The target was a bacterial biotin carboxylase, possibly a single domain of it: MTRLEFVYQGERFELQAVPEGSGWRVVLPDGSVYVVSHVELRDDGSLRLRTPVGTWQLFFHISGDELALSYRGRVYRFRRSVGRHGGTTHSTAQGMLTAPMPGLIRKVLVQVGERVEAGQPLLVLEAMKTEQTLRAPYAGVVQAVHCHEGEIVQEGVLLVEVAEVVQ

The starting binder was a nanobody (VHH) of 120 residues: QVQLVESGGGLVQAGGSLRLSCAASGSIFEIALMGWYRQAPGKQRELVAAITEDGKINYGDFVKGRFTISRGNAKNTVYLQMNSLSVEDTAVYYCAAIERSFLGRLIAYWGQGTQVTVSS

Co-folded model of the target and the binder:
Amino acid sequence: MTRLEFVYQGERFELQAVPEGSGWRVVLPDGSVYVVSHVELRDDGSLRLRTPVGTWQLFFHISGDELALSYRGRVYRFRRSVGRHGGTTHSTAQGMLTAPMPGLIRKVLVQVGERVEAGQPLLVLEAMKTEQTLRAPYAGVVQAVHCHEGEIVQEGVLLVEVAEVVQ
Amino acid sequence: QVQLVESGGGLVQAGGSLRLSCAASGSIFEIALMGWYRQAPGKQRELVAAITEDGKINYGDFVKGRFTISRGNAKNTVYLQMNSLSVEDTAVYYCAAIERSFLGRLIAYWGQGTQVTVSS
Repeated sequence: MTRLEFVYQGERFELQAVPEGSGWRVVLPDGSVYVVSHVELRDDGSLRLRTPVGTWQLFFHISGDELALSYRGRVYRFRRSVGRHGGTTHSTAQGMLTAPMPGLIRKVLVQVGERVEAGQPLLVLEAMKTEQTLRAPYAGVVQAVHCHEGEIVQEGVLLVEVAEVVQ
Repeated sequence: QVQLVESGGGLVQAGGSLRLSCAASGSIFEIALMGWYRQAPGKQRELVAAITEDGKINYGDFVKGRFTISRGNAKNTVYLQMNSLSVEDTAVYYCAAIERSFLGRLIAYWGQGTQVTVSS
């Protein structure tokens, strides 16, 4: 029996999956049961499933603890909640740098398109009479800058996005 | 996986012009940014010009109006028009693209580069 837990739009969802023949029996928290009798994973990232009520086709992508599903023109984004600690910190792990606290943007040290090194200063936030430097989590390219010098920002506001170089 | 093909490099006399082109292929997600970068021997790779999917453009400070980035008619194609070239512009020019997956993750890809050589 495999217990899976996901976060979707801030809510937790738990599934139990049990191997059954060449497929799976999936149990939802409300007691609903779904049987998957055929699973085909294709090279283009699509997944085809056979159930008693029909055949389902999804597209999916998994990156670290994140899962995206595309089904019938809608995209559903989930995060696995089996993290090593229960915090909801995603600022530096994915290149989305958010304000760790309310403050004044003192300096913006990068522009869109700029190549950056891991640890390179990106901006300076002044809070509680101190300055905090937000730094690149990895070598990459700046995708977006969402703040300006002199701007007052609240905690959690997205400030800079950095694309990771996969070379 | 995104693949980038640059073209248009070569030898040109100082004061001349070149037009570079880059096409991105193999993406199943949106290309959020494309740009041009250059690297001269012994120097770090530096931004020349970048354009986002919504048309925001940034240039490196050294460009000073001499270069123009633009989109092609074909999807995921960009051009760099380089005018008033000088010897200091001699470098390998690389195309880059940022792919945004539907998980929101940003992945940057680099081309193999095209040589631009400006003779005095």

Residues are numbered sequentially along each chain, not by an antibody scheme. All structures and binding outcomes here were predicted by computer rather than measured.

The site centred on target residues 112–115, 141–143 and 161–167. In the binder's third complementarity-determining region (CDR3), Leu106 and Ala108 formed backbone hydrogen bonds with target Glu164, much as neighbouring strands do in a sheet. Binder Ile98 lay against target Val141, Gln143 and Ala163, while binder Tyr37 and Asn58 hydrogen-bonded to the target backbone at Gly113 and Val112, respectively. Each step made one swap in the best binder so far, the incumbent, and was compared with it.

Step 1, E53S in CDR2, ranked higher than the start and became the incumbent. Binder Glu53 had only grazed target Gln143, and the serine made no lasting contact. Elsewhere, binder Trp110 lost its contact with target Val141. Removing an unpaired charge from the rim may have been useful, but the contacts did not explain the gain.

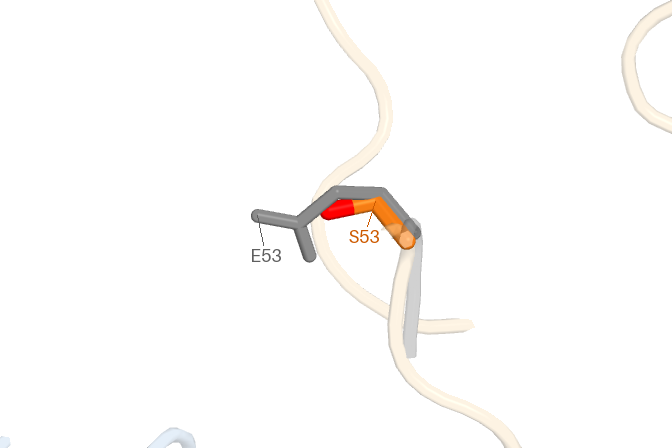
The E53S swap, with the old side chain in gray laid onto the new pose and the new one in orange; target residues, blue in close-ups, were too distant to draw. Throughout, dashed lines are the polar contacts of just the one model drawn; the discussion ignores those that don't recur across predictions.

In step 2, the CDR3 swap I107Y was predicted to diminish binding greatly. The isoleucine had rested against target Val166, a natural pairing of aliphatic groups, whereas the tyrosine variant could not be placed reliably on the target. Without a dependable structure the cause was unclear. Ile107 stayed.

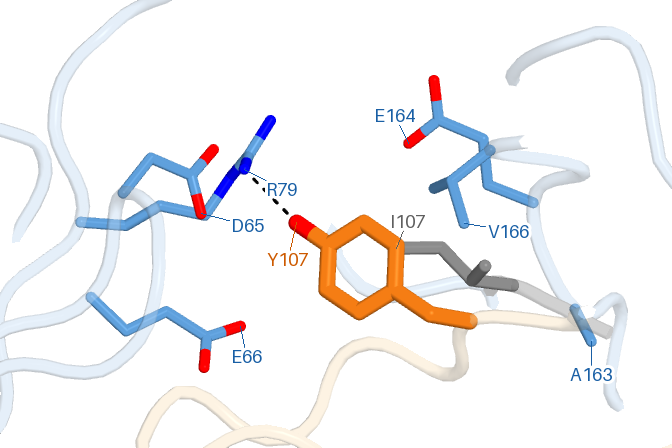
The I107Y swap, with target Asp65, Glu66, Arg79, Ala163, Glu164 and Val166.

Step 3 made the CDR1 swap L33V, which ranked far lower. Binder Leu33 had lightly touched target Val112, Gly113, Val142 and Gln143; with valine, no convincing complex emerged. Valine is shorter and branches closer to the backbone, so it may have failed to span the gap between these two target segments.

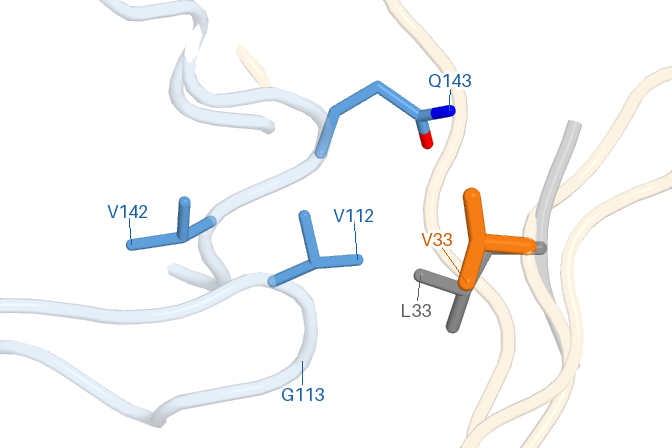
The L33V variant on the earlier pose, with target Val112, Gly113, Val142 and Gln143.

Predicted binding was much weaker after step 4, R105Y in CDR3. The arginine had formed a salt bridge with target Glu164. The variant adopted a different pose, in which the tyrosine merely brushed target Pro137. Loss of the charge pair may have contributed, as may a change in the loop's preferred shape.

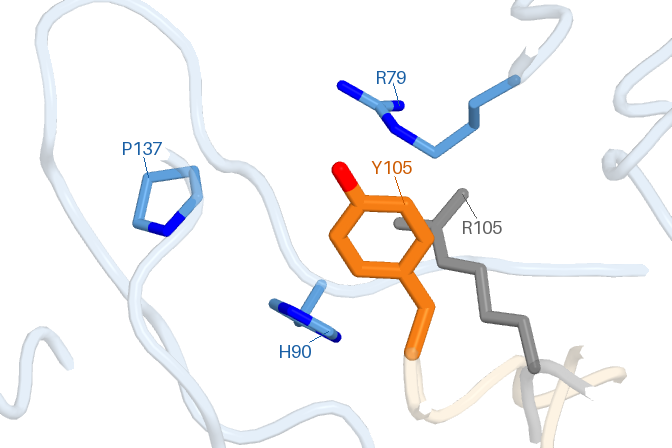
The R105Y swap, with the old binder on the new pose and target Arg79, His90 and Pro137.

Step 5, L103Y, left the ranking essentially unchanged. Neither side chain held a consistent target contact at this CDR3 position, which probably explains why the larger ring made little difference. The incumbent kept its leucine.

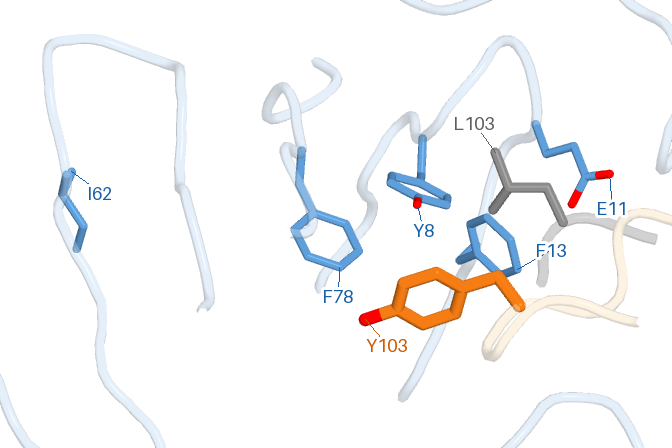
The L103Y swap, with target Tyr8, Glu11, Phe13, Ile62 and Phe78.

The predicted effect of step 6, F102L, was roughly neutral. Binder Phe102 had nestled against target Phe6, Ile62 and Arg80, and the smaller leucine sustained none of these contacts. That patch therefore seemed to contribute little, although Phe102 was retained.

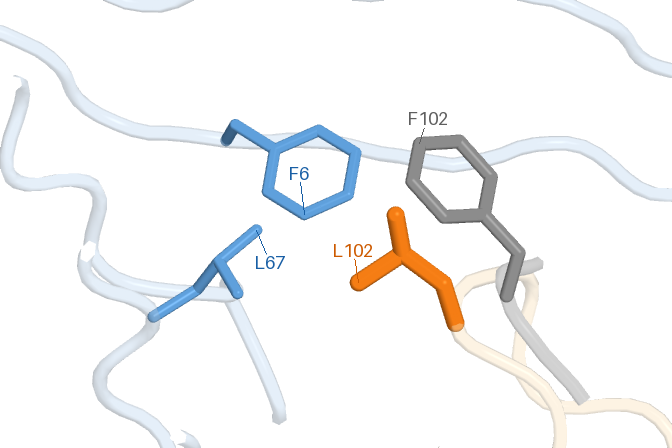
The F102L swap, with the old binder on the new pose and target Phe6 and Leu67.

Step 7, N58R in CDR2, was expected to hurt binding severely. The asparagine had hydrogen-bonded to the backbone of target Val112, and the arginine variant had no trustworthy placement. A backbone partner sets tight limits on distance and angle, which a short amide may meet more easily than a long, charged side chain.

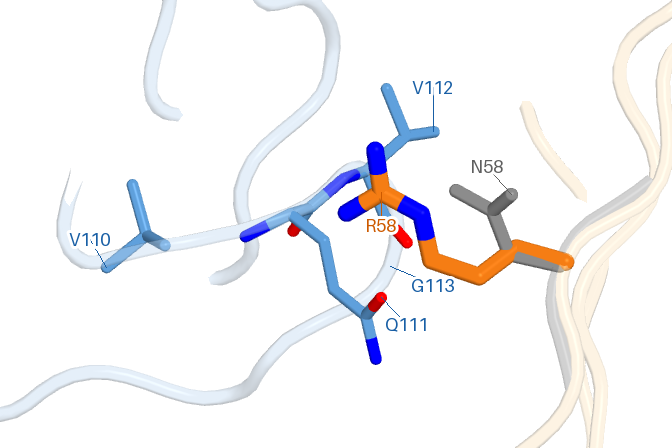
The N58R variant on the earlier pose, with target Val110, Gln111, Val112 and Gly113.

With A108K, in step 8, the design ranked far below the incumbent. Binder Ala108 had fitted against target Val141 and Val165 while its backbone paired with target Glu164. Lysine left the binding mode unresolved. Its length and charge probably suited this nonpolar spot poorly and may have pushed the two backbones apart.

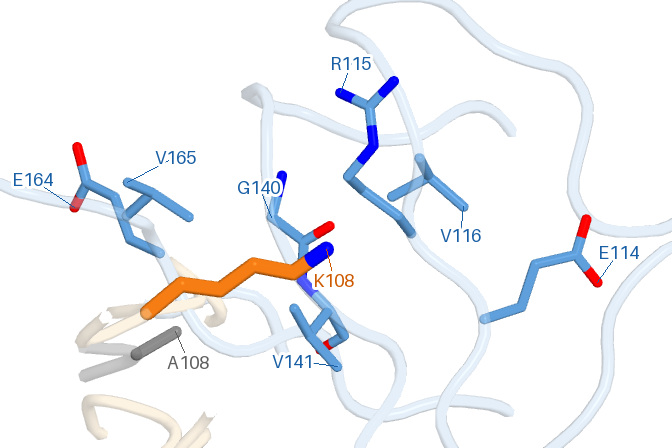
The A108K variant on the earlier pose, with target residues including Arg115, Val141, Glu164 and Val165.

Step 9, I107R, was predicted to boost binding and was carried forward alongside E53S. Arginine preserved the contact with target Val166, as the aliphatic part of its side chain allows. Next door, binder Ala108 gained a backbone hydrogen bond to that valine, while binder Phe102 exchanged target Arg80 for Leu67. The longer backbone pairing was a plausible source of the gain.

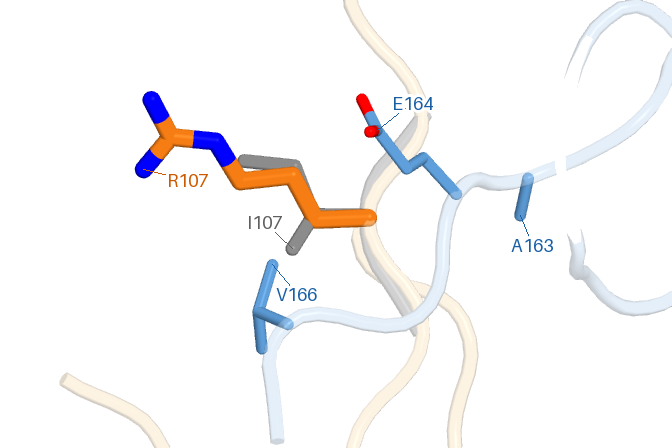
The I107R swap, with the old binder on the new pose and target Ala163, Glu164 and Val166.

In step 10, A32H in CDR1 ranked about level with the incumbent and was not kept. Histidine retained the hydrogen bond from the alanine's backbone to target Gln143 and also leaned against that residue. The pose shifted, and binder Arg105 met target Gln94, but the added contacts brought no clear predicted benefit.

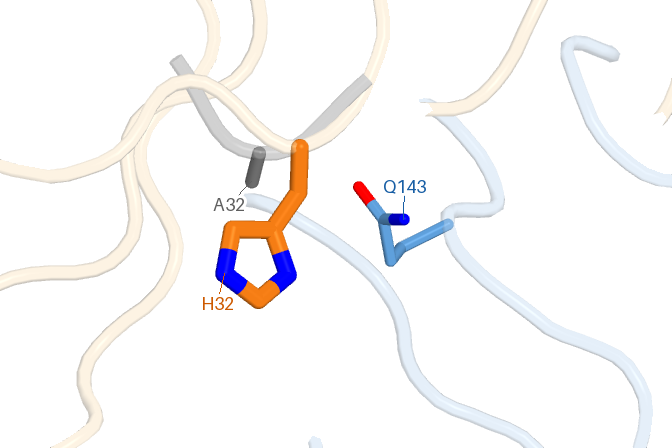
The A32H swap, with target Gln143.

Step 11, R105S, had a strongly negative predicted effect. In this incumbent, binder Arg105 only skimmed target Pro19 and Trp24, yet the serine variant yielded no credible complex. A lost salt bridge therefore could not account for both swaps at this position. Arginine may have supported the loop's shape or the overall charge balance, but its contacts left the question open.

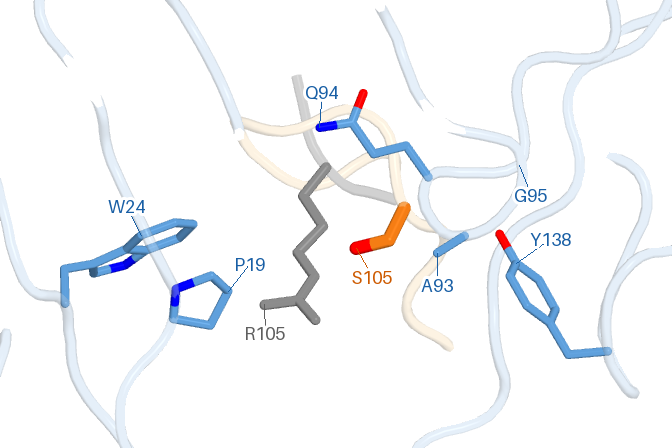
The R105S variant on the earlier pose, with target residues including Pro19, Trp24, Gln94 and Tyr138.

Step 12 introduced A108R, and predicted binding was far weaker. By now binder Ala108 touched target Val141, Ala163 and Val165 and paired with the backbones of Glu164 and Val166. The arginine variant could not be positioned with confidence, which suggested, as lysine had, too little room for a long, charged group.

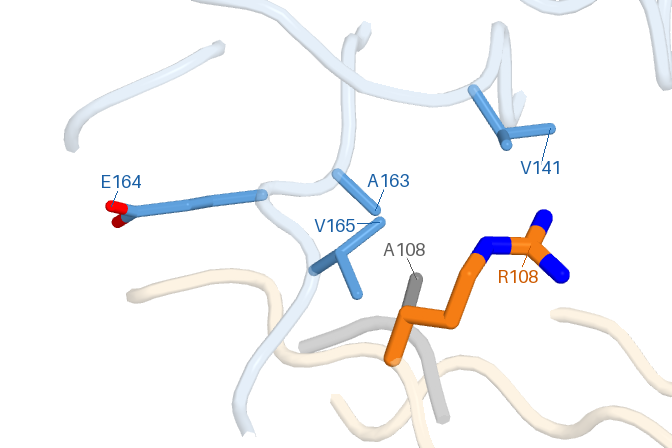
The A108R swap, with target Val141, Ala163, Glu164 and Val165.

The swap in step 13, A32T, was expected to help binding and joined the incumbent. Threonine kept the backbone hydrogen bond to target Gln143 and added one through its hydroxyl, while binder Trp110 picked up contact with target Val165. Since histidine had made little difference here, a compact hydrogen-bonding partner seemed to suit the glutamine better than extra bulk.

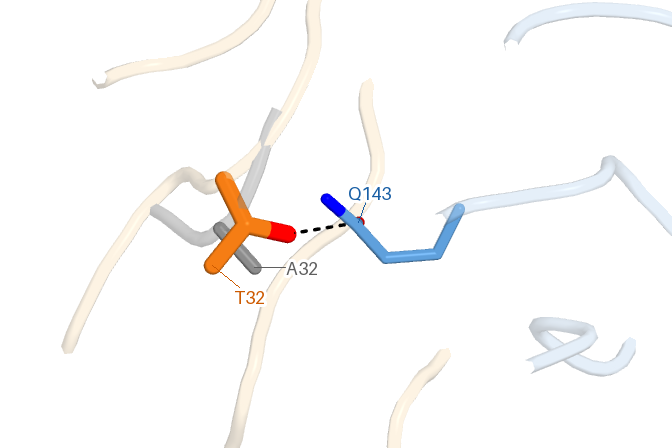
The A32T swap, with target Gln143.

Predicted binding scarcely moved in step 14, R107Y, so arginine remained. Both side chains lay against target Val166. Tyrosine had fared very poorly here in step 2, in a variant that differed only by having Ala32 instead of Thr32. The ring itself was thus no fixed obstacle. Thr32 may have steadied the complex enough to accommodate it, though the contacts did not establish this.

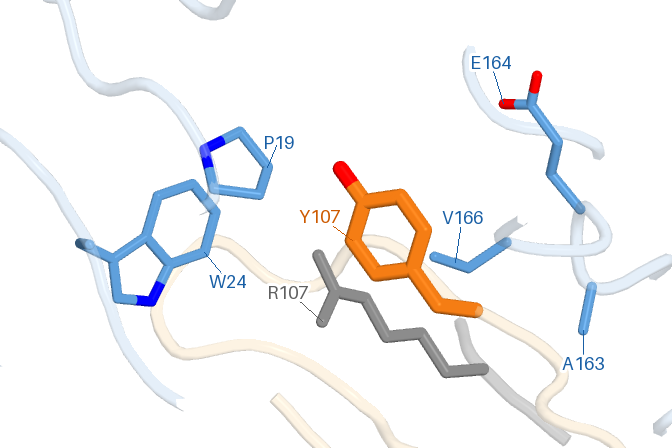
The R107Y swap, with target Pro19, Trp24, Ala163, Glu164 and Val166.

Step 15, K56S in CDR2, ranked much the same as the incumbent and was set aside. Serine gave up the lysine's contact with target Val112, and binder Arg45 lost a backbone hydrogen bond to target Arg115. Both interactions appeared dispensable.

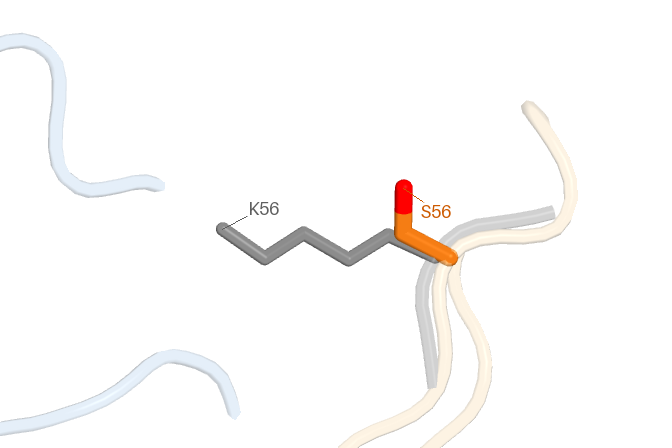
The K56S swap, with the old binder on the new pose and no target residue near enough to draw.

Step 16 repeated A108R, now with Thr32 present, and it ranked far lower. The alanine's close fit against target Val141, Ala163 and Val165, along with its backbone pairing, gave way to an uncertain placement. Whatever tolerance Thr32 may have brought to position 107 did not extend to arginine at 108.

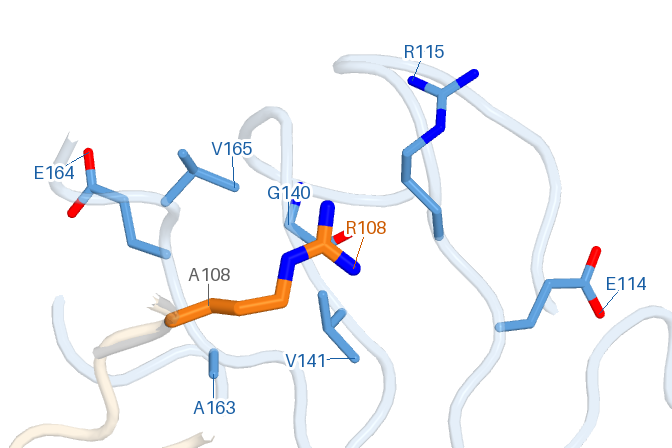
The A108R variant on the earlier pose, with target residues including Val141, Ala163, Glu164 and Val165.

The best design overall carried A32T/E53S/I107R and ranked far higher than the start: QVQLVESGGGLVQAGGSLRLSCAASGSIFEITLMGWYRQAPGKQRELVAAITSDGKINYGDFVKGRFTISRGNAKNTVYLQMNSLSVEDTAVYYCAAIERSFLGRLRAYWGQGTQVTVSS

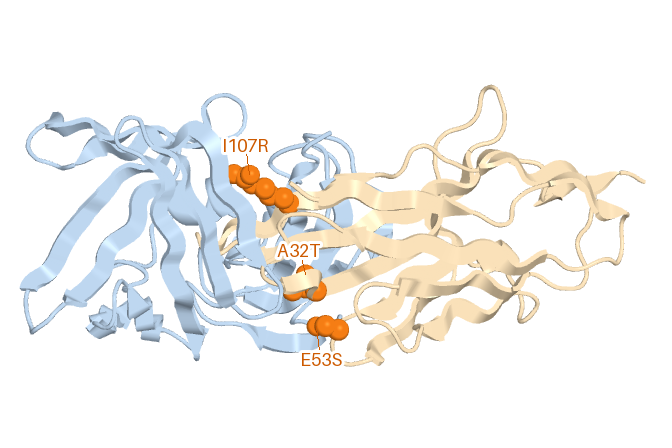
The whole final complex, with the target in pale blue, the binder in pale orange and the side chains that differ from the start as orange spheres.

Against this target, the predictions favored a CDR3 whose Leu106 and Ala108 paired with the backbone of target Glu164, with Ala108 also reaching Val166. Binder position 108 appeared to need a small, nonpolar side chain. Away from this pairing, the preferred binder residues were threonine at 32 to hydrogen-bond with target Gln143, leucine at 33 to lie against it, and asparagine at 58 to meet the backbone of target Val112. Binder Tyr37, Leu47, Ile98, Tyr109 and Trp110 also lined the interface but, like Leu106, were never varied.

The predictions also favored serine over glutamate at binder position 53 and arginine at 105, both for unclear reasons. Arginine outranked isoleucine at 107, where tyrosine matched it only alongside Thr32. Positions 56, 102 and 103 each tolerated the one swap tried. The changes to avoid were long, positively charged side chains at 58 or 108, shortening Leu33 to valine, and replacing Arg105 with tyrosine or serine.